The target is ribosomal protein S18-alanine N-acetyltransferase from an unclassified Cellulomonas.

Target sequence: MTVLVRPLTAADLPTLVRLEGELFGPAAWSPEGLADELVGPGRWYVGVEQDGDLVGYAGLWFDGYDAQVMTVGTQEKFQGQGFARLMLDNLLARAREVGAAVVLLEVRVDNEPAIHLYESAGFERLGKRRAYYQPGNIDAWTMRLDLRGEPP

Starting binder sequence: MVVRSYRFYVPAANLREAFHRFIGLRRVLRRLREEAERDGLRFADEDIEIEGATVYRLENGFLVQRDDGSFFFFVEVERE

Modelled complex:
Amino acid sequence: MTVLVRPLTAADLPTLVRLEGELFGPAAWSPEGLADELVGPGRWYVGVEQDGDLVGYAGLWFDGYDAQVMTVGTQEKFQGQGFARLMLDNLLARAREVGAAVVLLEVRVDNEPAIHLYESAGFERLGKRRAYYQPGNIDAWTMRLDLRGEPP
Amino acid sequence: MVVRSYRFYVPAANLREAFHRFIGLRRVLRRLREEAERDGLRFADEDIEIEGATVYRLENGFLVQRDDGSFFFFVEVERE
Repeated sequence: MTVLVRPLTAADLPTLVRLEGELFGPAAWSPEGLADELVGPGRWYVGVEQDGDLVGYAGLWFDGYDAQVMTVGTQEKFQGQGFARLMLDNLLARAREVGAAVVLLEVRVDNEPAIHLYESAGFERLGKRRAYYQPGNIDAWTMRLDLRGEPP
Repeated sequence: MVVRSYRFYVPAANLREAFHRFIGLRRVLRRLREEAERDGLRFADEDIEIEGATVYRLENGFLVQRDDGSFFFFVEVERE
């Protein structure tokens, strides 16, 4: 069994469209939206492979000052195996490499595994956004990891 | 009294994508808020209603989803 985290490129778009649809259904980003993220300025998207198959992906956006975790997703049958943490660690290494002051994210308040993951990585809750996710008017936590004062 | 407004159309297939595209405006909107405050103005923070639409409050304005499925971001600037 071989596990690899690697950067994504435009060649991965068909696979990402499939994975996004499987993970998010009617809430999936459009193929155009995914394409923009793969080539957009300040973006850093990675995937995790198991035995050559892409089973998860994650992305970061750096705006020149702060970084934002845009998405972290792992196929259902591969969840609970630490793949999300591997990808998150890669994104955080990139955020430190580019000199981001903080890393920000939003997460559904009912997504306890993700909240636990982010807190274990040092993120703190800043506040709650009401009815941020649909359907169901699900609130989101805004979370922050402060990188200021860390060695380069 | 409203003295300015900002409206940005958001090309998105669904609400989750619309929120993600809005994240890309975060720094611009913070800058616009700070400029308004230097002029003695503020972003209006009262809830709003728009006929034929669902309105979601965000950090620096509102994401508006029309009944036809289209999205735009909206905020008004007013005197304090």

All structures and binding outcomes here are computed predictions, and none has been measured.

What happens if the starting binder takes Arg27Pro in its helix and Glu59Leu in a loop? The model sees little difference, so the start remains the running best. Arg27 forms a salt bridge with target Asp63 and rests against Tyr65, whereas proline meets target Trp61. Leu59 cannot keep glutamate's salt bridge to target Arg129, and binder Arg16 loses a hydrogen bond to target Thr71. The new nonpolar contact may offset these polar losses.

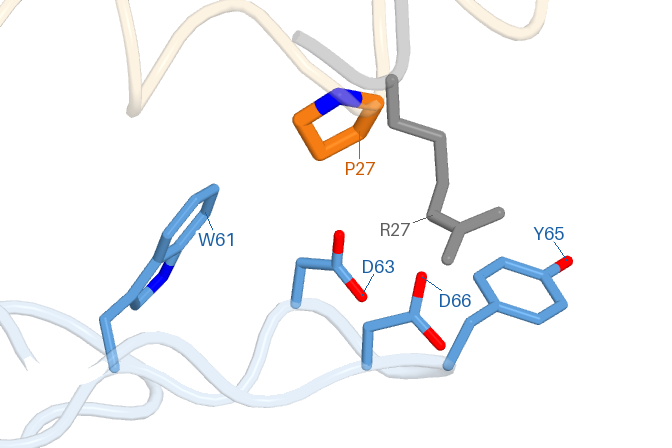
Arg27Pro is shown with the old side chain in gray, the new one in orange, and target Trp61, Asp63, Tyr65 and Asp66 in blue. Each close-up shows one of several predicted models, with close polar atoms joined by dashes; the description keeps to bonds found in a majority of the models.

How about Arg57Gln alone, on the binder's second strand? Predicted binding is essentially unchanged, and the substitution is set aside. Arginine only grazes target Arg130 and glutamine finds no lasting partner, so little seems at stake here in this pose. Binder Arg16 again loses its hydrogen bond to target Thr71.

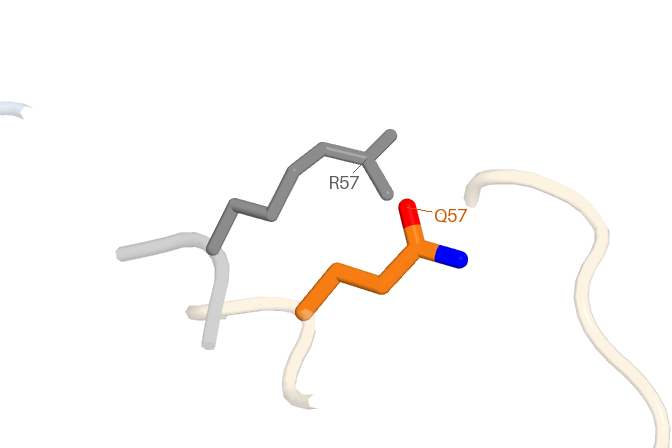
Arg57Gln is shown with no target residue near enough to draw.

What do we get from His20Ala in the helix with Leu58Thr on the second strand? The pair is expected to help, and it becomes the running best. His20 lies against target Trp29 and Met70 and hydrogen bonds to both, while alanine keeps only a nonpolar contact with Trp29. Neither residue at position 58 steadily engages the target. Elsewhere, binder Arg26 now reaches target Trp61 and binder Tyr56 reaches target Tyr133. Perhaps a smaller side chain lets the helix settle differently, though this round cannot separate the two substitutions.

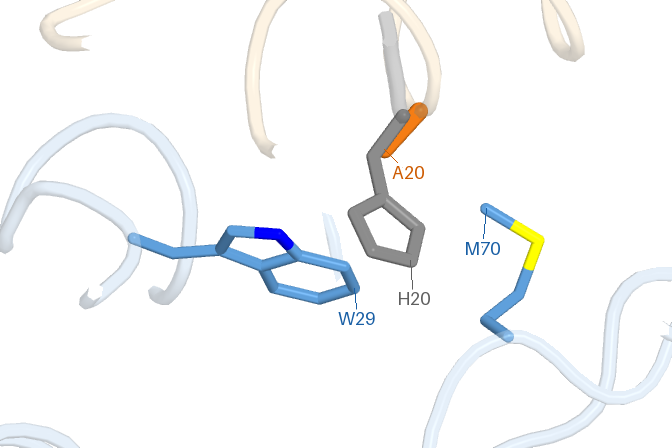
His20Ala appears beside target Trp29 and Met70.

Suppose Arg27Pro and Arg57Gln return together, along with Leu32Ile in the helix: what follows? This combination is predicted to stabilize the complex, and all three are carried forward. By now Arg27 only brushes target Asp63 and Tyr65, so proline gives up little to gain Trp61. Gln57 lies against target Tyr132, where arginine had no steady partner, although binder Tyr56 leaves target Tyr133. Position 32 stays out of the interface. Substitutions from neutral rounds may behave differently in a changed background.

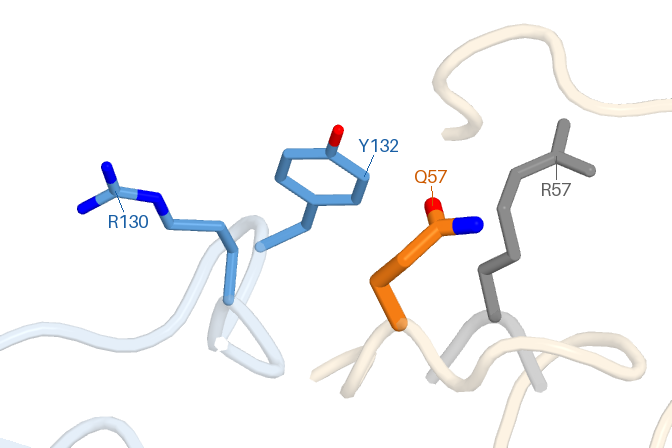
Arg57Gln is drawn with target Arg130 and Tyr132.

Where do Glu17Ala in the helix and Thr54Ile and Gln57Asp on the second strand take us? By the model, this design is far less likely to bind, and it is dropped. In the running best, Glu17 rests on target Trp29 and hydrogen bonds to Ser30, while Thr54 and Gln57 touch target Gln134 and Tyr132, respectively. The variant cannot be placed reliably, so its contacts are unknown. Alanine's inability to make side-chain hydrogen bonds is one plausible cause.

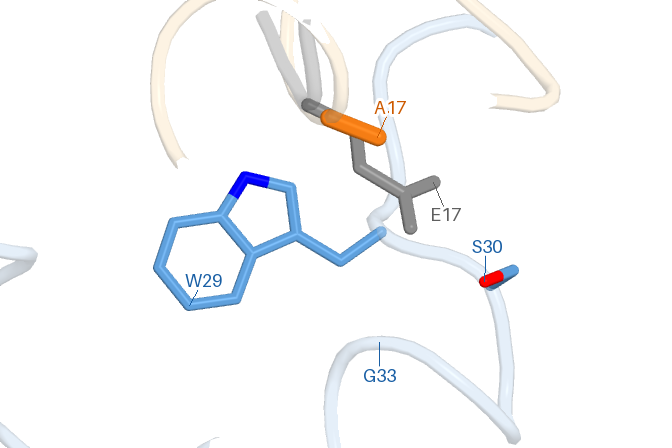
Glu17Ala is overlaid on the earlier design's pose, near target Trp29, Ser30 and Gly33.

What of Leu15Tyr and Glu17Asp in the helix, joined by Asp47Tyr in a loop? Together they are expected to hurt, and none is kept. Tyr15 reaches target Tyr133, where leucine had no steady contact, and Tyr47 adds target Arg130 to the existing contact with Tyr132. Asp17 still meets target Trp29 and Ser30 but loses the hydrogen bond to the Ser30 backbone. Its shorter reach may cost more than the aromatic rings bring.

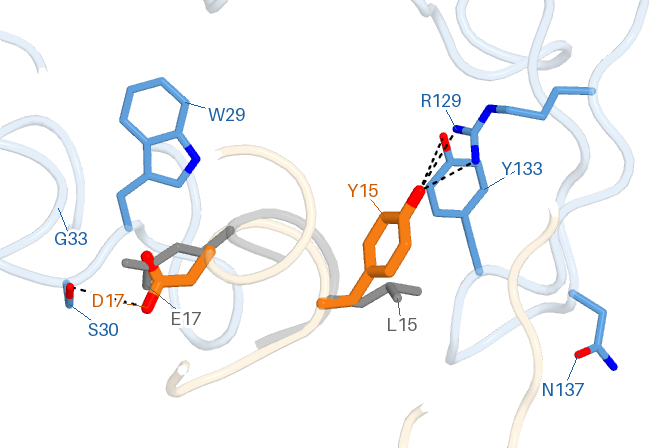
Glu17Asp and Leu15Tyr are shown with target residues including Trp29, Ser30, Arg129 and Tyr133.

Does reversing a loop charge with Glu59Arg matter? It is predicted to make no real difference, so the running best stands. Neither side chain holds on to the target, which fits that result. Binder Asp47 gains a salt bridge and binder Gln57 a hydrogen bond, both with target Arg130, but these bring no evident benefit.

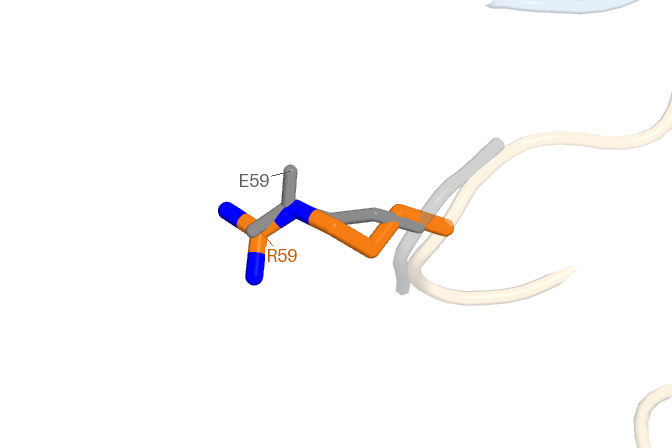
Glu59Arg appears without target residues, as none lies close enough.

How does the binder fare with Glu17Thr and Arg21Phe in the helix and Asp47Trp in a loop? The set is predicted to destabilize the complex severely and is discarded. It replaces the glutamate that bonds to target Ser30, the arginine that pairs with target Asp36, and the aspartate beside target Tyr132. No trustworthy arrangement emerges for the variant. Phenylalanine cannot form a salt bridge and threonine is shorter than glutamate, so lost polar anchoring is a reasonable guess.

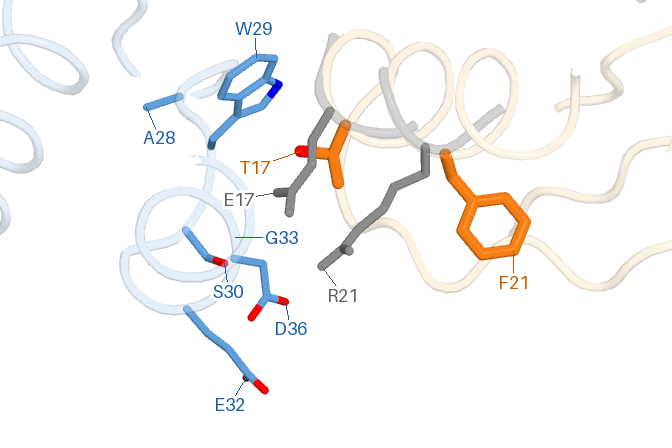
Glu17Thr and Arg21Phe are drawn with target residues including Trp29, Ser30, Gly33 and Asp36.

What if Gly24His adds a side chain partway along the helix? The binder becomes more likely to bind, by the model, and His24 joins the running best. Glycine hardly reaches target Trp61. Histidine fits against Trp61 and Met70 and hydrogen bonds to target Glu37 and Arg43, while binder Leu15 gains contact with target Gln134. Here a lone substitution earns the credit, probably because a ring that both donates and accepts hydrogen bonds suits this partly charged, partly nonpolar site.

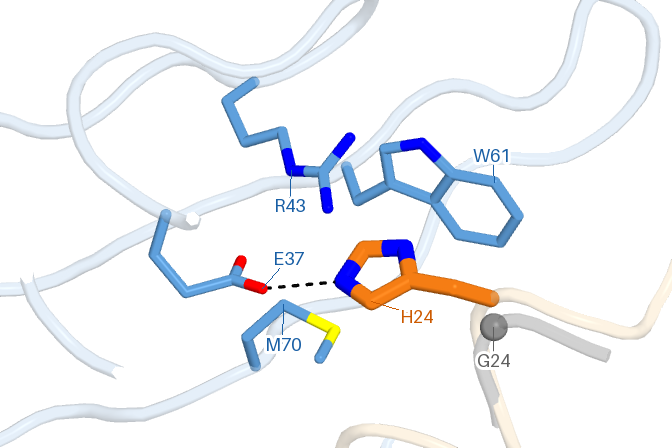
Gly24His sits among target Glu37, Arg43, Trp61 and Met70.

What would you expect from Phe19Glu and Arg26His, both in the helix? They are expected to hurt and are left behind. Glu19 forms a salt bridge with target Arg129, which phenylalanine only skims. His26, however, scarcely reaches target Gln68, whereas Arg26 hydrogen bonds to it, pairs with Asp63 and lies along Trp61. Contact with target Gln134 also passes from binder Leu15 to Thr54. Losing the long arginine plausibly outweighs the new charge pair.

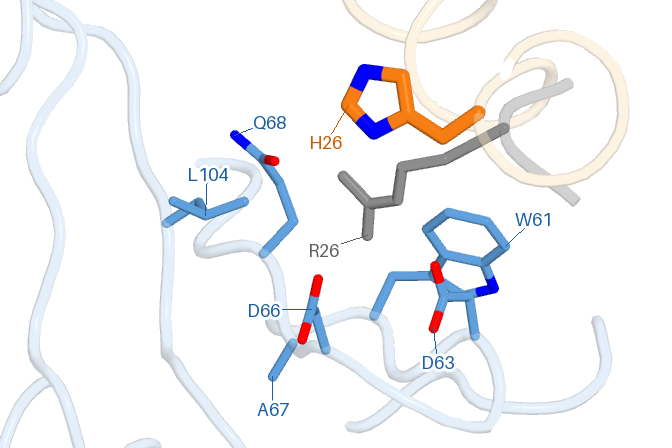
Arg26His is shown with target residues including Trp61, Asp63, Asp66 and Gln68.

Does Tyr56Met, on the second strand, change anything? The predicted stability of the complex stays about level, and tyrosine is retained. Tyr56 has no persistent target contact in this design, and methionine makes only glancing contact with target Tyr132, so little is lost or gained.

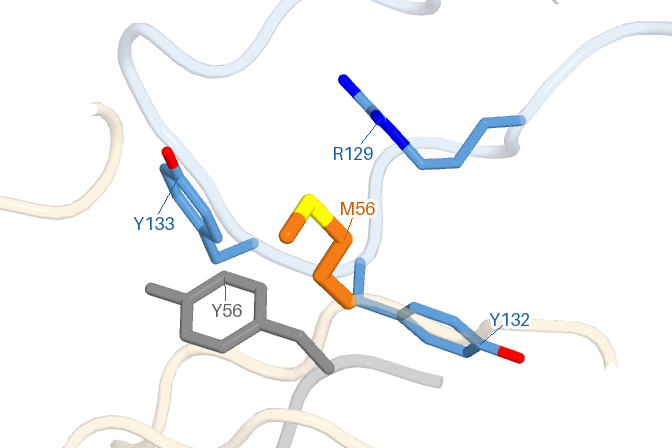
Tyr56Met appears with target Arg129, Tyr132 and Tyr133.

What comes of Arg16Asn and Phe19Leu, early in the helix? The model makes this variant much less likely to bind, so neither is adopted. Phe19 merely grazes target Arg129, but Arg16 forms a salt bridge with target Glu20, nestles against Phe24, Ala27 and Trp29, and hydrogen bonds to Thr71 and the Ala27 backbone. The variant has no dependable placement. Asparagine lacks arginine's charge and length, making it the likelier culprit.

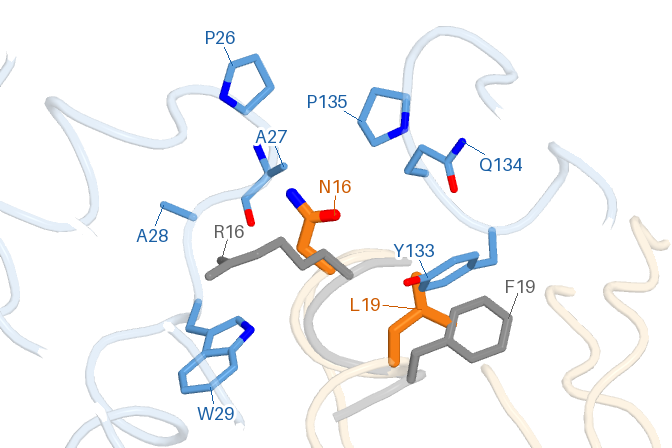
Arg16Asn and Phe19Leu are overlaid on the earlier design's pose, with target residues including Ala27, Trp29, Tyr133 and Gln134.

And if Phe19Lys in the helix comes with Glu59Asp in the loop? This pairing is predicted to stabilize the complex, and both are kept. Where phenylalanine only skimmed target Arg129, Lys19 lies against target Tyr132 and hydrogen bonds to its backbone. Asp59 makes a salt bridge to Arg129 that Glu59 was no longer making. Either gain could be responsible, and together they seem to outweigh looser packing between binder Glu17 and target Ser30.

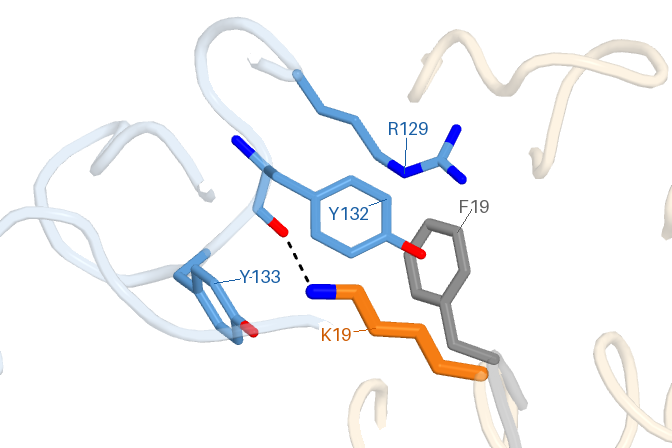
Phe19Lys is drawn beside target Arg129, Tyr132 and Tyr133.

How do Asp39Glu in the helix, Tyr56Met on the second strand and Asp59Arg in the loop work together? They are expected to help, giving a new running best. Met56 keeps tyrosine's contacts with target Tyr132 and Gln134 and adds Ala131. Arg59 trades the salt bridge to target Arg129 for faint contacts, and position 39 stays clear of the target. Binder Asp45 and Asp47 gain contacts with target Arg130, as does binder Thr54 with target Gln134. Since Met56 and Arg59 were each neutral earlier, the benefit may depend on their surroundings.

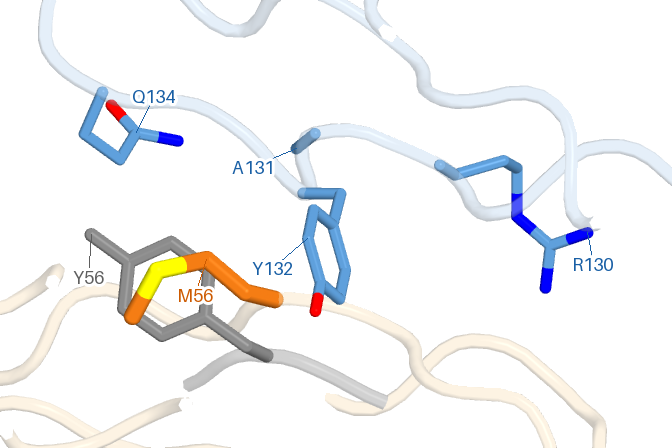
Tyr56Met is shown with target Arg130, Ala131, Tyr132 and Gln134.

What is the effect of Phe22Leu in the helix with Asp47Glu in the loop? The predicted effect is to destabilize the complex, so both are declined. Asp47 has a salt bridge with target Arg130 that glutamate fails to keep, and Leu22 loses phenylalanine's light touch on target Tyr132. Helix contacts also shift, with binder Arg26 and Arg30 slipping off target Trp61 and Tyr65, respectively. Geometry may matter as much as charge at position 47.

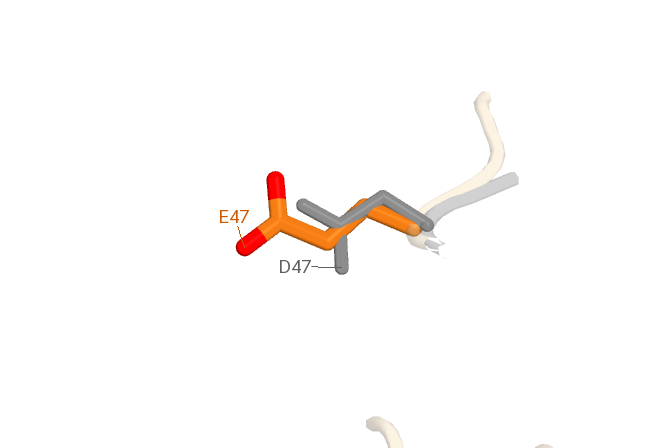
Asp47Glu is shown with the old binder overlaid on the new pose and no target residue close enough to draw.

What happens with Asn14Val, just before the helix, and Arg30Leu within it? They are expected to hurt badly, and the running best is unchanged. Asn14 hydrogen bonds to the target backbone at Pro26, Ala27 and Ala28, while Arg30 pairs with target Asp63 and Asp66 and leans on Tyr65. The model cannot settle on a position for the variant. Nonpolar side chains can supply neither set of polar bonds, so either substitution could explain the result.

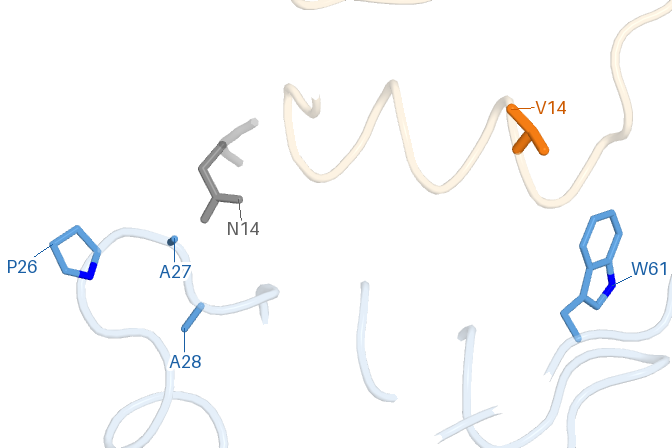
Asn14Val is overlaid on the earlier design's pose, with target Pro26, Ala27, Ala28 and Trp61.

How about Asn14Ile in that loop, paired with Gln57Ile on the second strand? Binding is far less likely, by the model, and the pair is rejected. Like Asn14, Gln57 now grips the target backbone: it hydrogen bonds to both the main chain and side chain of Arg130 and lies against Arg129. The variant's placement is too uncertain to show new contacts, but isoleucine has no side-chain amide, which probably matters at one or both sites.

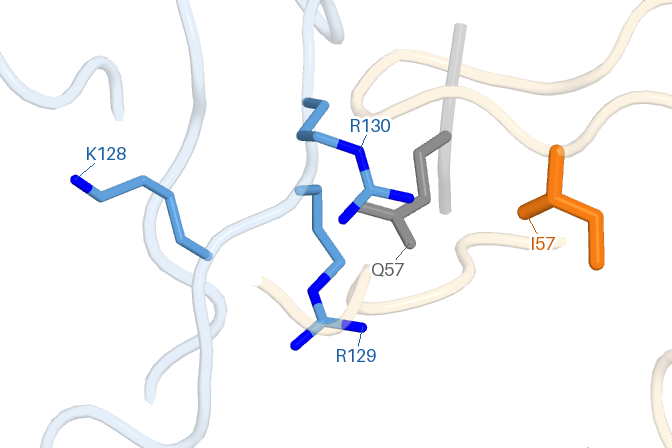
Gln57Ile is overlaid on the earlier design's pose, beside target Lys128, Arg129 and Arg130.

Where do His24Tyr in the helix and Gln57Arg on the second strand lead? They are predicted to destabilize the complex greatly and are not kept. Tyr24 occupies histidine's site and still hydrogen bonds to target Glu37, but no longer to Arg43. Arg57 loses glutamine's hold on target Arg129 and Arg130, possibly through charge repulsion. Binder Arg26 also leaves target Trp61, and binder Arg30 loses its salt bridge to target Asp66, so the damage may be spread across the interface.

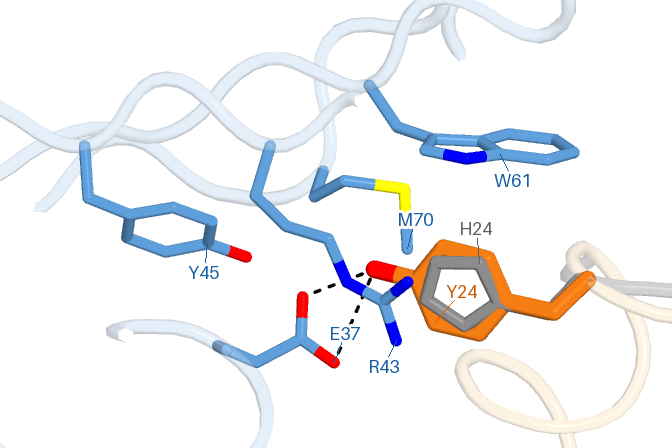
His24Tyr sits among target Glu37, Arg43, Tyr45, Trp61 and Met70.

What do Tyr9Asp on the first strand, Glu46Asp in a loop and Glu76Leu on the fourth strand do? The three are expected to hurt, and none is carried forward. Positions 9 and 76 have no steady target contact before or after, and either acid at position 46 only brushes target Arg130. The contacts do not explain this outcome.

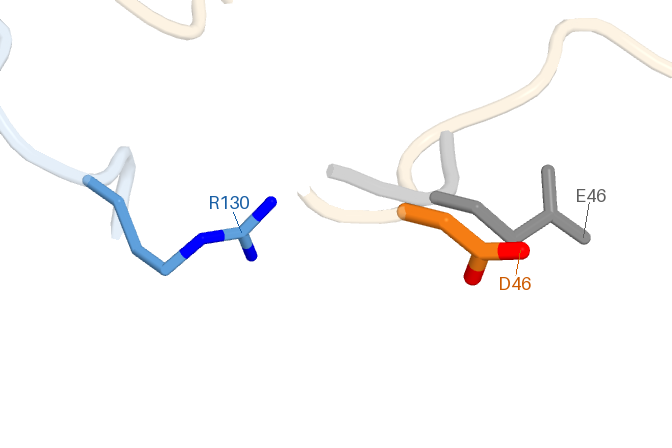
Glu46Asp is drawn with target Arg130.

Which design, then, comes out best overall? It carries Phe19Lys, His20Ala, Gly24His, Arg27Pro, Leu32Ile, Asp39Glu, Tyr56Met, Arg57Gln, Leu58Thr and Glu59Arg. By the model, it is far more likely to bind than the start, and its interface is predicted with confidence.

Final binder sequence: MVVRSYRFYVPAANLREAKARFIHLRPVLRRIREEAEREGLRFADEDIEIEGATVMQTRNGFLVQRDDGSFFFFVEVERE

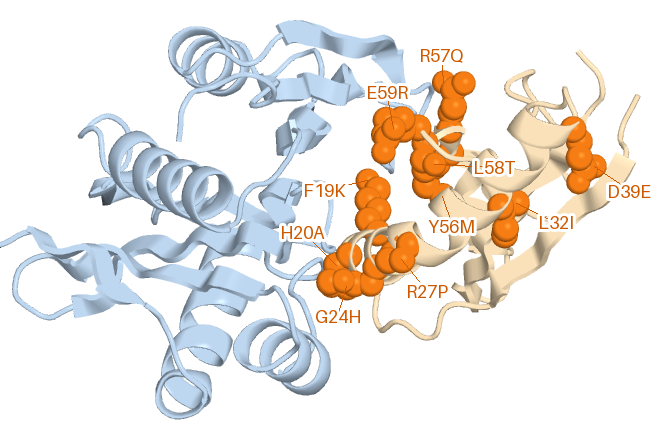
The whole final complex shows the target in pale blue and the binder in pale orange, with side chains that differ from the start as orange spheres.

So what does this target want from a binder? Around the start of the helix, the predictions favor polar anchors: an amide at binder position 14 for the backbone of target Pro26 to Ala28, arginine at 16 for target Glu20 and Thr71, glutamate at 17 for target Ser30, and arginine at 21 for target Asp36. Lysine at 19 and a small residue at 20 accompany them.

Farther along, they favor histidine at 24, the only gain traced to a single substitution, bridging target Glu37 and Arg43. Binder Ile23 and Pro27 offer nonpolar surface to target Trp61, while the binder's long Arg26 and Arg30 reach target Gln68 and the acidic Asp63 and Asp66, respectively. On the target loop from Arg130 to Gln134, the favored binder partners are a short acid at 47, methionine at 56 and glutamine at 57, while position 59 tolerates either charge.

The predictions argue against shortening the polar anchors, making them hydrophobic, or accepting a new contact at the price of an established hydrogen bond network. Those warnings come from rounds with several substitutions, so the share belonging to each position remains an inference.